Design review of a minibinder against a PepSY domain-containing protein

The target is a PepSY domain-containing protein from unclassified Anaerolineae, and the sequence used may be one domain of it. The site spans a set of strands, the loops around them and a short helical stretch, mixing aromatic, aliphatic and charged side chains. All structures and binding outcomes here were computed, with no experimental measurements behind them.

Target sequence: MKREHMLLGLSLFAILASCRPAPEITVQPASSRCWTALEAYEWIKPTMLAWHEDAVAVYVGAPYEELLPWGGCTPGTARWWGFEVSSPGANRTTVISLKGEEIVVGIDGIVGYEITMTPDQGLPLNQMIDSNQAIVIALRSGISAGENLVDIRTERFDSVTNTIISPSWRLTYGHPYDFSQQQVIIIDAVTGEVLRNDFVKQESSTPPFHCPCKD

Starting binder, 64 residues in three helices: MREFTELEKKYAEGLREMAKEAYEAGKISEEQYNQLMEIANGEYSDDKLSRFIINRFGERYLKR

Structure prediction before any mutation:
Amino acid sequence: MKREHMLLGLSLFAILASCRPAPEITVQPASSRCWTALEAYEWIKPTMLAWHEDAVAVYVGAPYEELLPWGGCTPGTARWWGFEVSSPGANRTTVISLKGEEIVVGIDGIVGYEITMTPDQGLPLNQMIDSNQAIVIALRSGISAGENLVDIRTERFDSVTNTIISPSWRLTYGHPYDFSQQQVIIIDAVTGEVLRNDFVKQESSTPPFHCPCKD
Amino acid sequence: MREFTELEKKYAEGLREMAKEAYEAGKISEEQYNQLMEIANGEYSDDKLSRFIINRFGERYLKR
């Protein structure tokens, strides 16, 4: 029962979010390798293709908590990555997760779960900048080095502007639970262009602003 | 129960609606429905998988 021990303690231990002695809760998996997103993709790719030979990854993400003791990975890397993969020919979608070096196809009890497929193509993973490179771009765009990275995922839609965007990296920094203290940066995953930076509330095509918008 | 961000709460609502629609349409079993509801309600044991599923499938449902 992974995480349940930490979850049980976490609701009663706000201290897990602030400062950790954490000797008993921080049990690392037997396979604890940190991966960039593209490294993780290459690792799961044979499994994805064995699931269906025409499968493509359409989404990748990690709800990312890098604070010691539960994290410990270099920013932009993670021990856990999730992939949504789709087979257009079979009209099937599943999840492939990577935990350390362990690959799991499906969701516990939901193997073969189908959802309505959007007409998305696969992510252009072989042309994309990697997740750790996206972190470098975010720092150059004004994110404070002290901000907590709490989520990394691909994005094709900006829910604030309600617009479709190029395949991108969405990086969320800030408080893990208080939305009003979070910053989102969206970076075009192929070009590295910053498409949105929440610090500056910008409609402009030029995202040169940086803002250490800590209240 | 674990704290969701406001965005996660919105996507969790989407996941609950997706699960209800899929179950009513006969596309998932009762066991699958209950598991999706546990995930959406923050009651599932695997936190990272839960947040991944909420953020991806909840978002896709709301944008369908």

Each design changed binder residues in the parent, meaning the best design up to that point.

The first design, F52->Y/R56->I, was annotated as sharply lowering predicted affinity. In the parent's third helix, F52 lay against target Y59, G61, W80, G82, F83 and V95, while R56 formed a salt bridge with target E84. The variant could not be placed reliably. An added hydroxyl on that close-fitting ring or the lost charge could have been responsible.

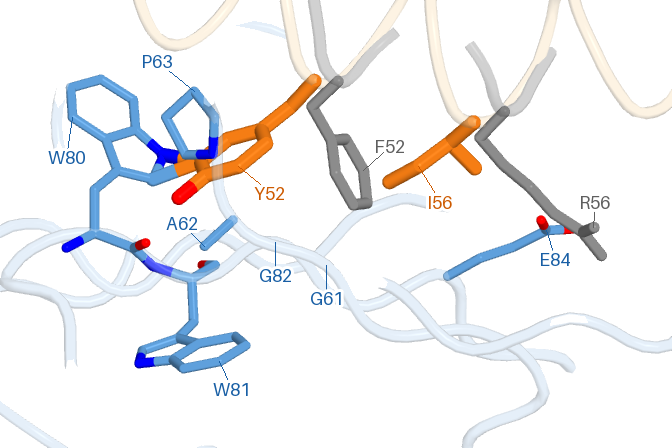
F52->Y/R56->I near target G61, W80, G82 and E84, with old side chains gray, new ones orange and target residues blue. Only one of the repeated predictions is pictured each time, with dashes for its possible hydrogen bonds; a bond that most other predictions lack is treated as absent in the text.

With N55->K introduced, predicted affinity rose. In the third helix, N55 had only grazed target D151 and R153, whereas the longer, positive lysine formed a salt bridge with D151. That pairing probably helped, though the binder also shifted, bringing its R2 to target E65. This design became the parent.

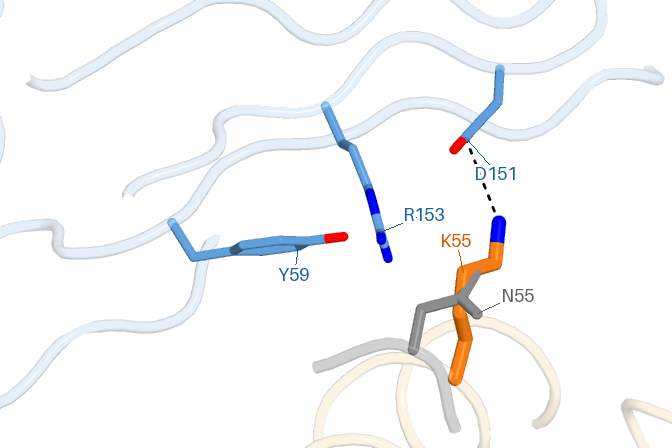
N55->K with target Y59, D151 and R153.

The K27->N/F52->I variant was dropped, with far weaker predicted binding and no dependable pose. Binder loop residue K27 had hardly met target G109 and E114, so suspicion fell on position 52, where branched isoleucine may not replace a flat ring against target W80 and G82.

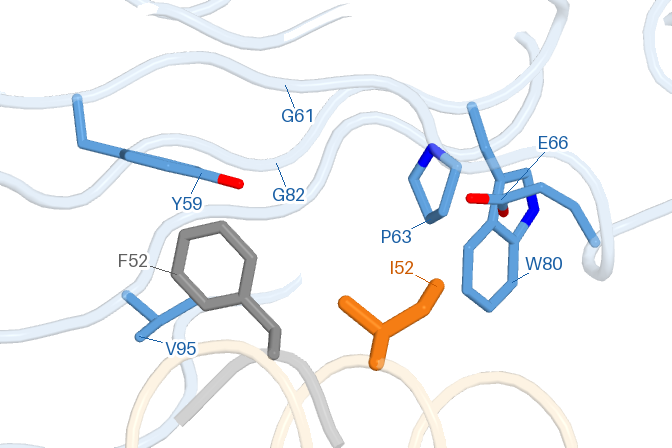
F52->I with target Y59, W80, G82 and V95.

Evaluated next, F57->V was predicted to bind much more weakly than the parent. The third-helix phenylalanine had rested on target E84 and V95. Valine kept no steady contact and the pose moved, suggesting that this position needed reach as well as hydrophobicity.

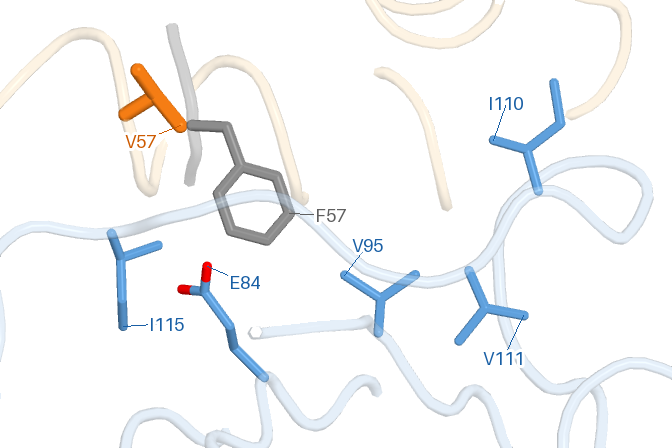
F57->V with target E84, V95 and I115.

K48->P was classed as a large loss in predicted affinity. Binder K48 had paired with target E66 and leaned on W80. Proline touched target W80 and K99 in a shifted pose, but offered no charge and may have distorted the start of the third helix.

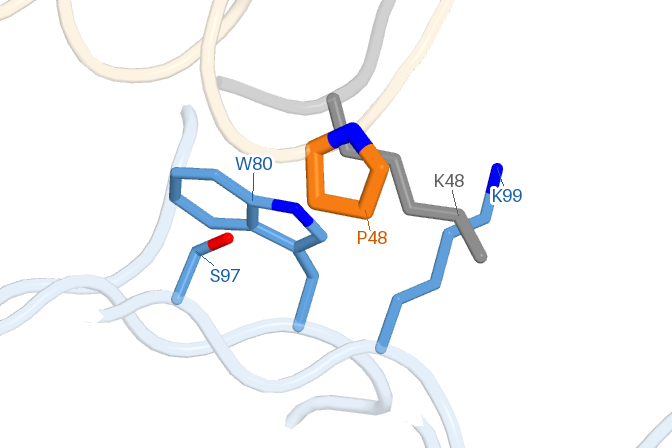
K48->P with target W80, S97 and K99, the old binder laid onto the new pose.

With K48->R/R60->K in place, modelled affinity increased. Binder R48 kept the salt bridge to target E66 and the W80 contact, and spread onto P63 and E65. Further along the helix, K60 retained the pairing with target E84 and added D120 and M117, while binder R56 also reached D120. Both changes preserved positive charge beside acidic residues, and either may have helped. Both were carried forward.

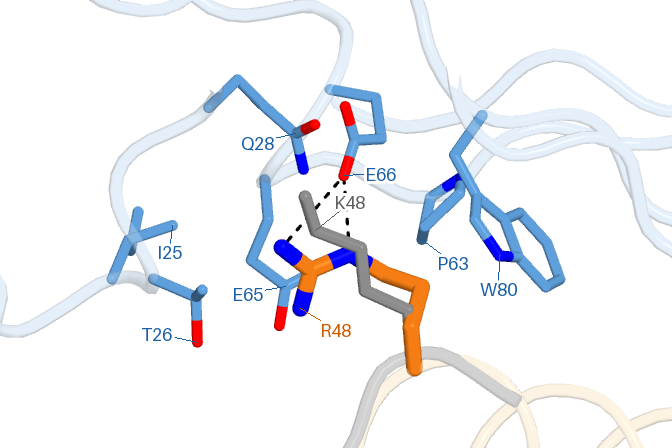
K48->R with target P63, E65, E66 and W80.

The R48->F/K55->H variant was set aside, as its predicted binding was far worse. Binder F48 lay against target P63, W80, W81 and G82 but gave up the E66 salt bridge. H55 lost target D151 and only brushed R153. Aromatic packing apparently did not compensate for the missing charge pairs.

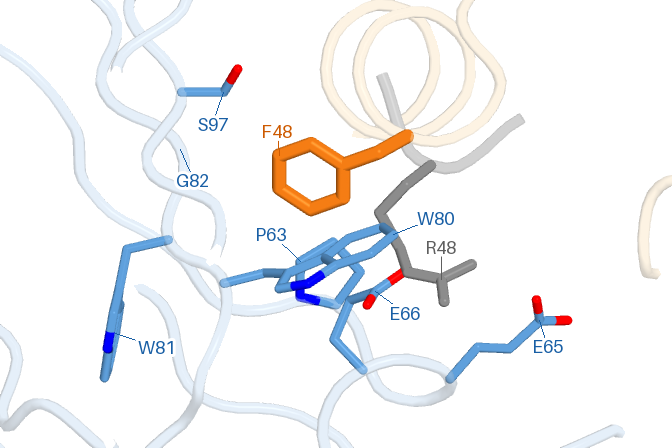
R48->F with target P63, E66, W80 and W81.

On evaluation, Q32->A/F52->Y was expected to bind far more weakly than the parent, and no reliable pose emerged. Second-helix Q32 had only skimmed target G112 and Y113. The repeated trouble with tyrosine suggested little room for a hydroxyl at binder position 52, although that change was never isolated.

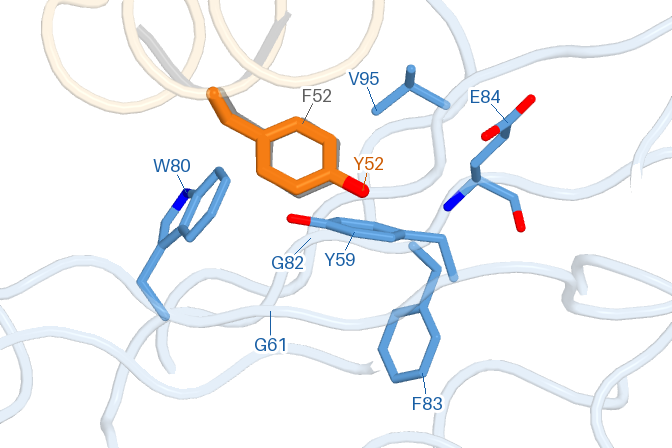
F52->Y with target Y59, W80, G82 and V95, the variant laid onto the earlier design's pose.

R2->H/I53->L was annotated as strongly affinity-lowering in the prediction. Near the binder's N-terminus, R2 had hydrogen-bonded to target Y64 and paired with E65; the shorter, mostly neutral histidine held neither. In the third helix, residue 53 traded target I107 for V95 as the pose shifted. Either change could have cost affinity.

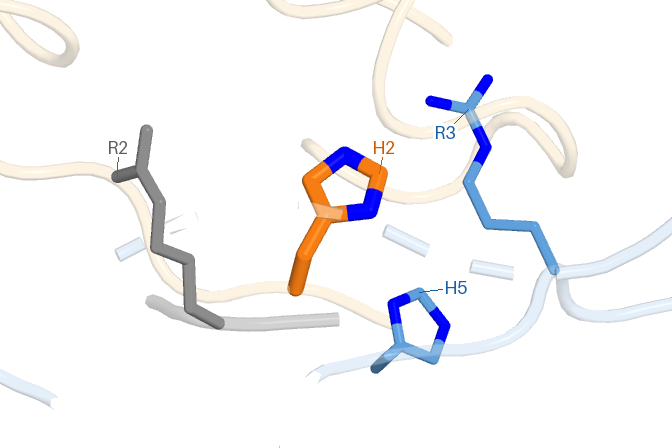
R2->H with target R3 and H5, the old binder laid onto the new pose.

With Q35->L/F57->W introduced, computed affinity went up. In the second helix, Q35 had touched target I110, and leucine extended this to I107 and D108, suiting a largely hydrophobic loop. Binder W57 kept the phenylalanine's contacts with target E84, V95 and I115, added T93 and Y113, and hydrogen-bonded to E84, which binder K60 released. Broader packing plausibly explained the gain, and the pair entered the parent together.

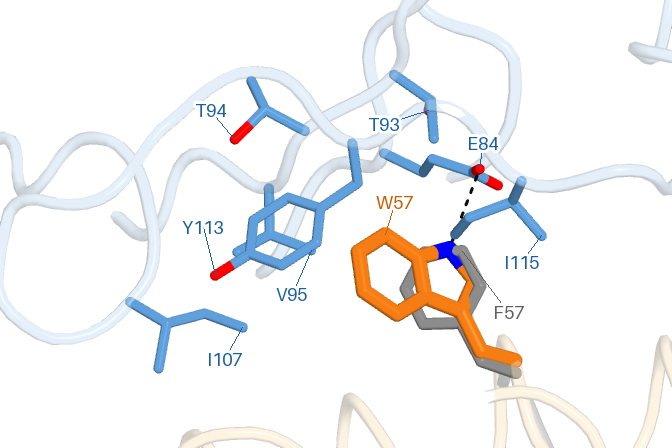
F57->W with target E84, T93, V95, Y113 and I115.

The E21->I/E59->T variant was discarded, with much poorer predicted binding. First-helix E21 had scarcely reached target T116, but third-helix E59 had formed a salt bridge with target R153. Neither replacement made steady contact, and binder R2 left target Y64 and E65. The lost R153 pairing seemed the likelier direct cost.

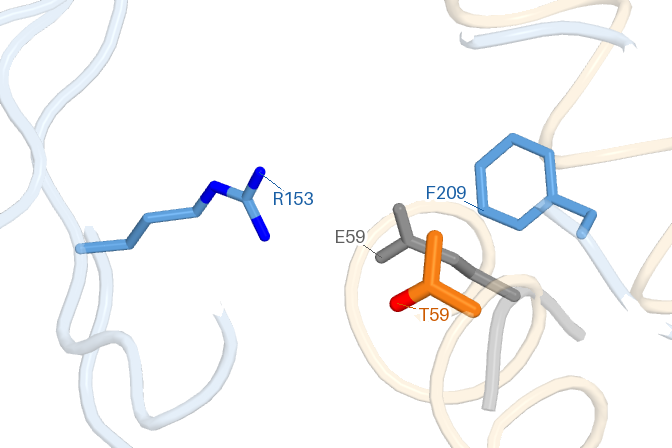
E59->T with target R153 and F209.

When evaluated, Y44->H/L49->E had far weaker predicted binding than the parent. Binder loop residue Y44 had covered target I107 and hydrogen-bonded to the D108 backbone, contacts that histidine lost. Third-helix L49 had lain between target W80 and I107. In a shifted pose, glutamate kept W80 and hydrogen-bonded to S97 but left I107, and its charge probably suited this hydrophobic spot poorly.

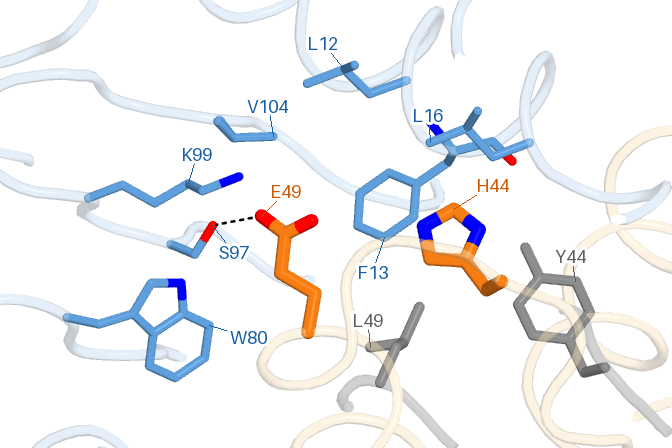
Y44->H/L49->E with target W80, S97, K99 and V104.

E31->T/Q32->A was marked as a steep drop in predicted affinity. In this parent's second helix, both residues touched target I110, and Q32 also met Y113 and hydrogen-bonded to the G112 backbone. The shorter replacements lost steady contact, probably loosening the hold on that loop despite new salt bridges elsewhere.

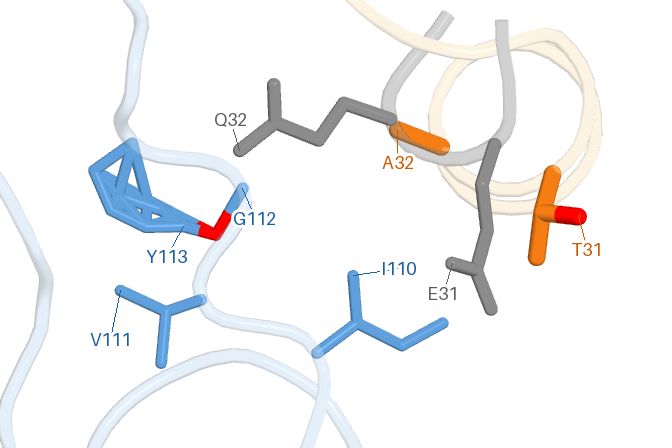
E31->T/Q32->A with target I110, G112 and Y113.

With Q32->K/Y44->E introduced, predicted affinity fell sharply. Binder K32 exchanged the glutamine's contacts for a hydrogen bond to the backbone of target E114. Binder E44 still touched target I107 but lost the D108 backbone bond and put negative charge beside that aspartate, a likely repulsion.

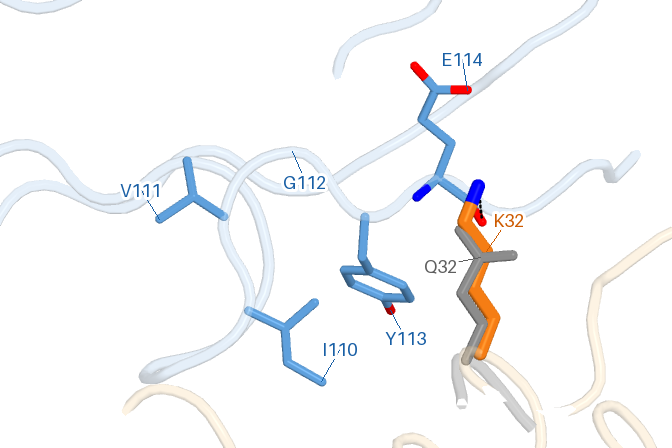
Q32->K with target I110, G112, Y113 and E114.

The Q32->K/W57->F variant was dropped, as it was modelled to bind far worse. This time binder K32 bonded to the backbone of target D108, again abandoning G112. Binder F57 touched target E84, V95 and I110 but lost T93, Y113, I115 and the E84 hydrogen bond. The result fitted a preference for tryptophan without isolating it.

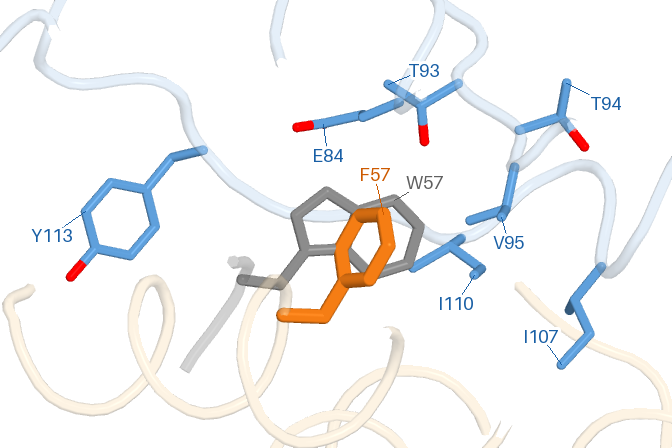
W57->F with target E84, T93, V95 and Y113.

Evaluated alone, Y61->H was predicted to bind much more weakly than the parent. Late in the third helix, Y61 had rested on target M117. The smaller, more polar histidine lost that contact, and a shift in pose separated binder E31 and Q32 from target I110 and the G112 backbone, respectively. The tyrosine may have helped seat the whole binder.

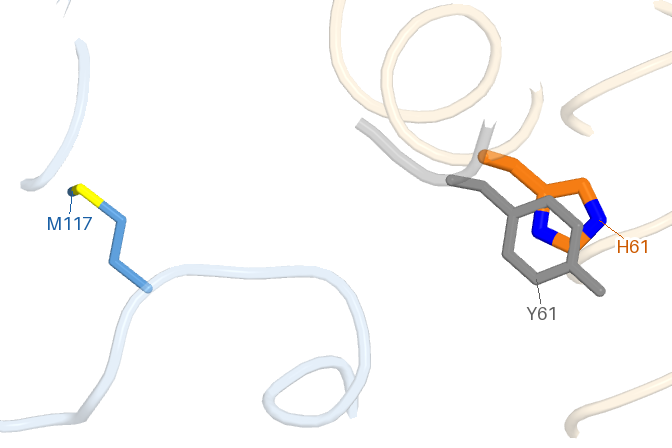
Y61->H with target M117.

L49->S/K60->R was annotated as greatly reducing predicted affinity. Binder S49 lost target I107 and barely reached W80. R60 kept the lysine's contacts with target M117 and D120 and added a hydrogen bond to the T118 backbone. The lost leucine packing was therefore the more plausible cause, though binder R2 also lost target Y64 and E65.

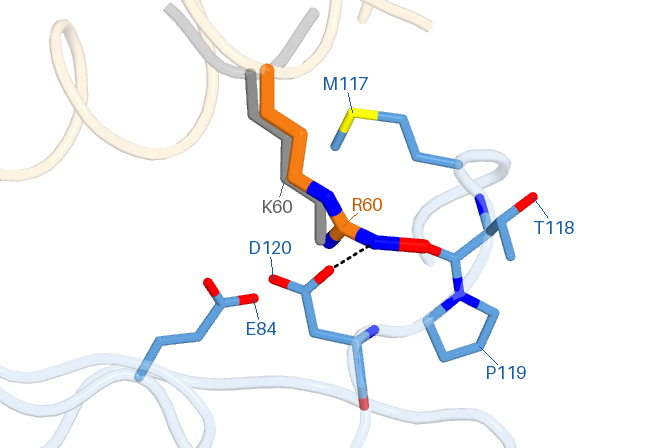
K60->R with target M117, T118 and D120.

With D46->S/I53->L introduced, expected affinity dropped steeply and the pose became uncertain. Binder loop residue D46 had paired with target K99, and I53 had fitted against target V95 and I107. Serine removed the charge and leucine altered the branching, but their effects could not be separated.

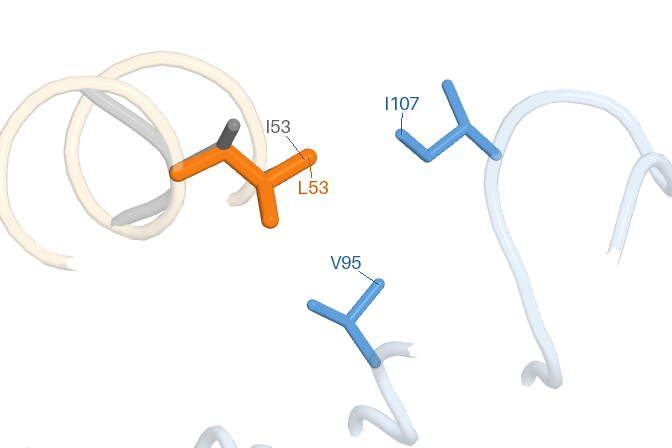
I53->L with target V95 and I107, the variant laid onto the earlier design's pose.

The best design overall carried Q35->L/K48->R/N55->K/F57->W/R60->K. It was predicted to bind far better than the start, with a confidently modelled interface.

Final binder: MREFTELEKKYAEGLREMAKEAYEAGKISEEQYNLLMEIANGEYSDDRLSRFIIKRWGEKYLKR

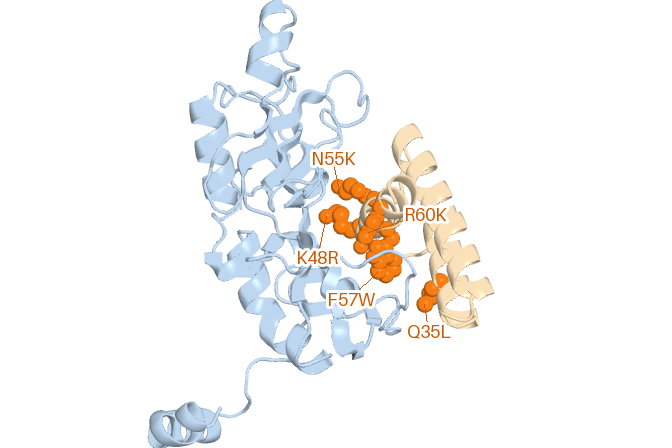
The final complex, with the target pale blue, the binder pale orange and side chains that differ from the start as orange spheres.

The predictions favored a hydrophobic center built on the binder's third helix: phenylalanine at 52 against target Y59, W80, G82 and V95, tryptophan at 57 beside E84 and Y113, leucine at 49 and isoleucine at 53 against I107, and tyrosine at 61 on M117. Binder Q32, L35 and Y44 held the target loop from I107 to Y113 through packing and backbone hydrogen bonds.

Around that center, the predictions favored complementary charges. Positive binder residues R2, R48, K55, R56 and K60 met target E65, E66, D151, E84 and D120, while binder D46 and E59 met target K99 and R153. Single changes argued for lysine at 55 and against proline at 48, valine at 57 and histidine at 61. Paired changes, less conclusively, argued against replacing F52 or I53, removing the salt bridges, making position 49 polar, shortening or charging Q32, or placing an acid beside target D108.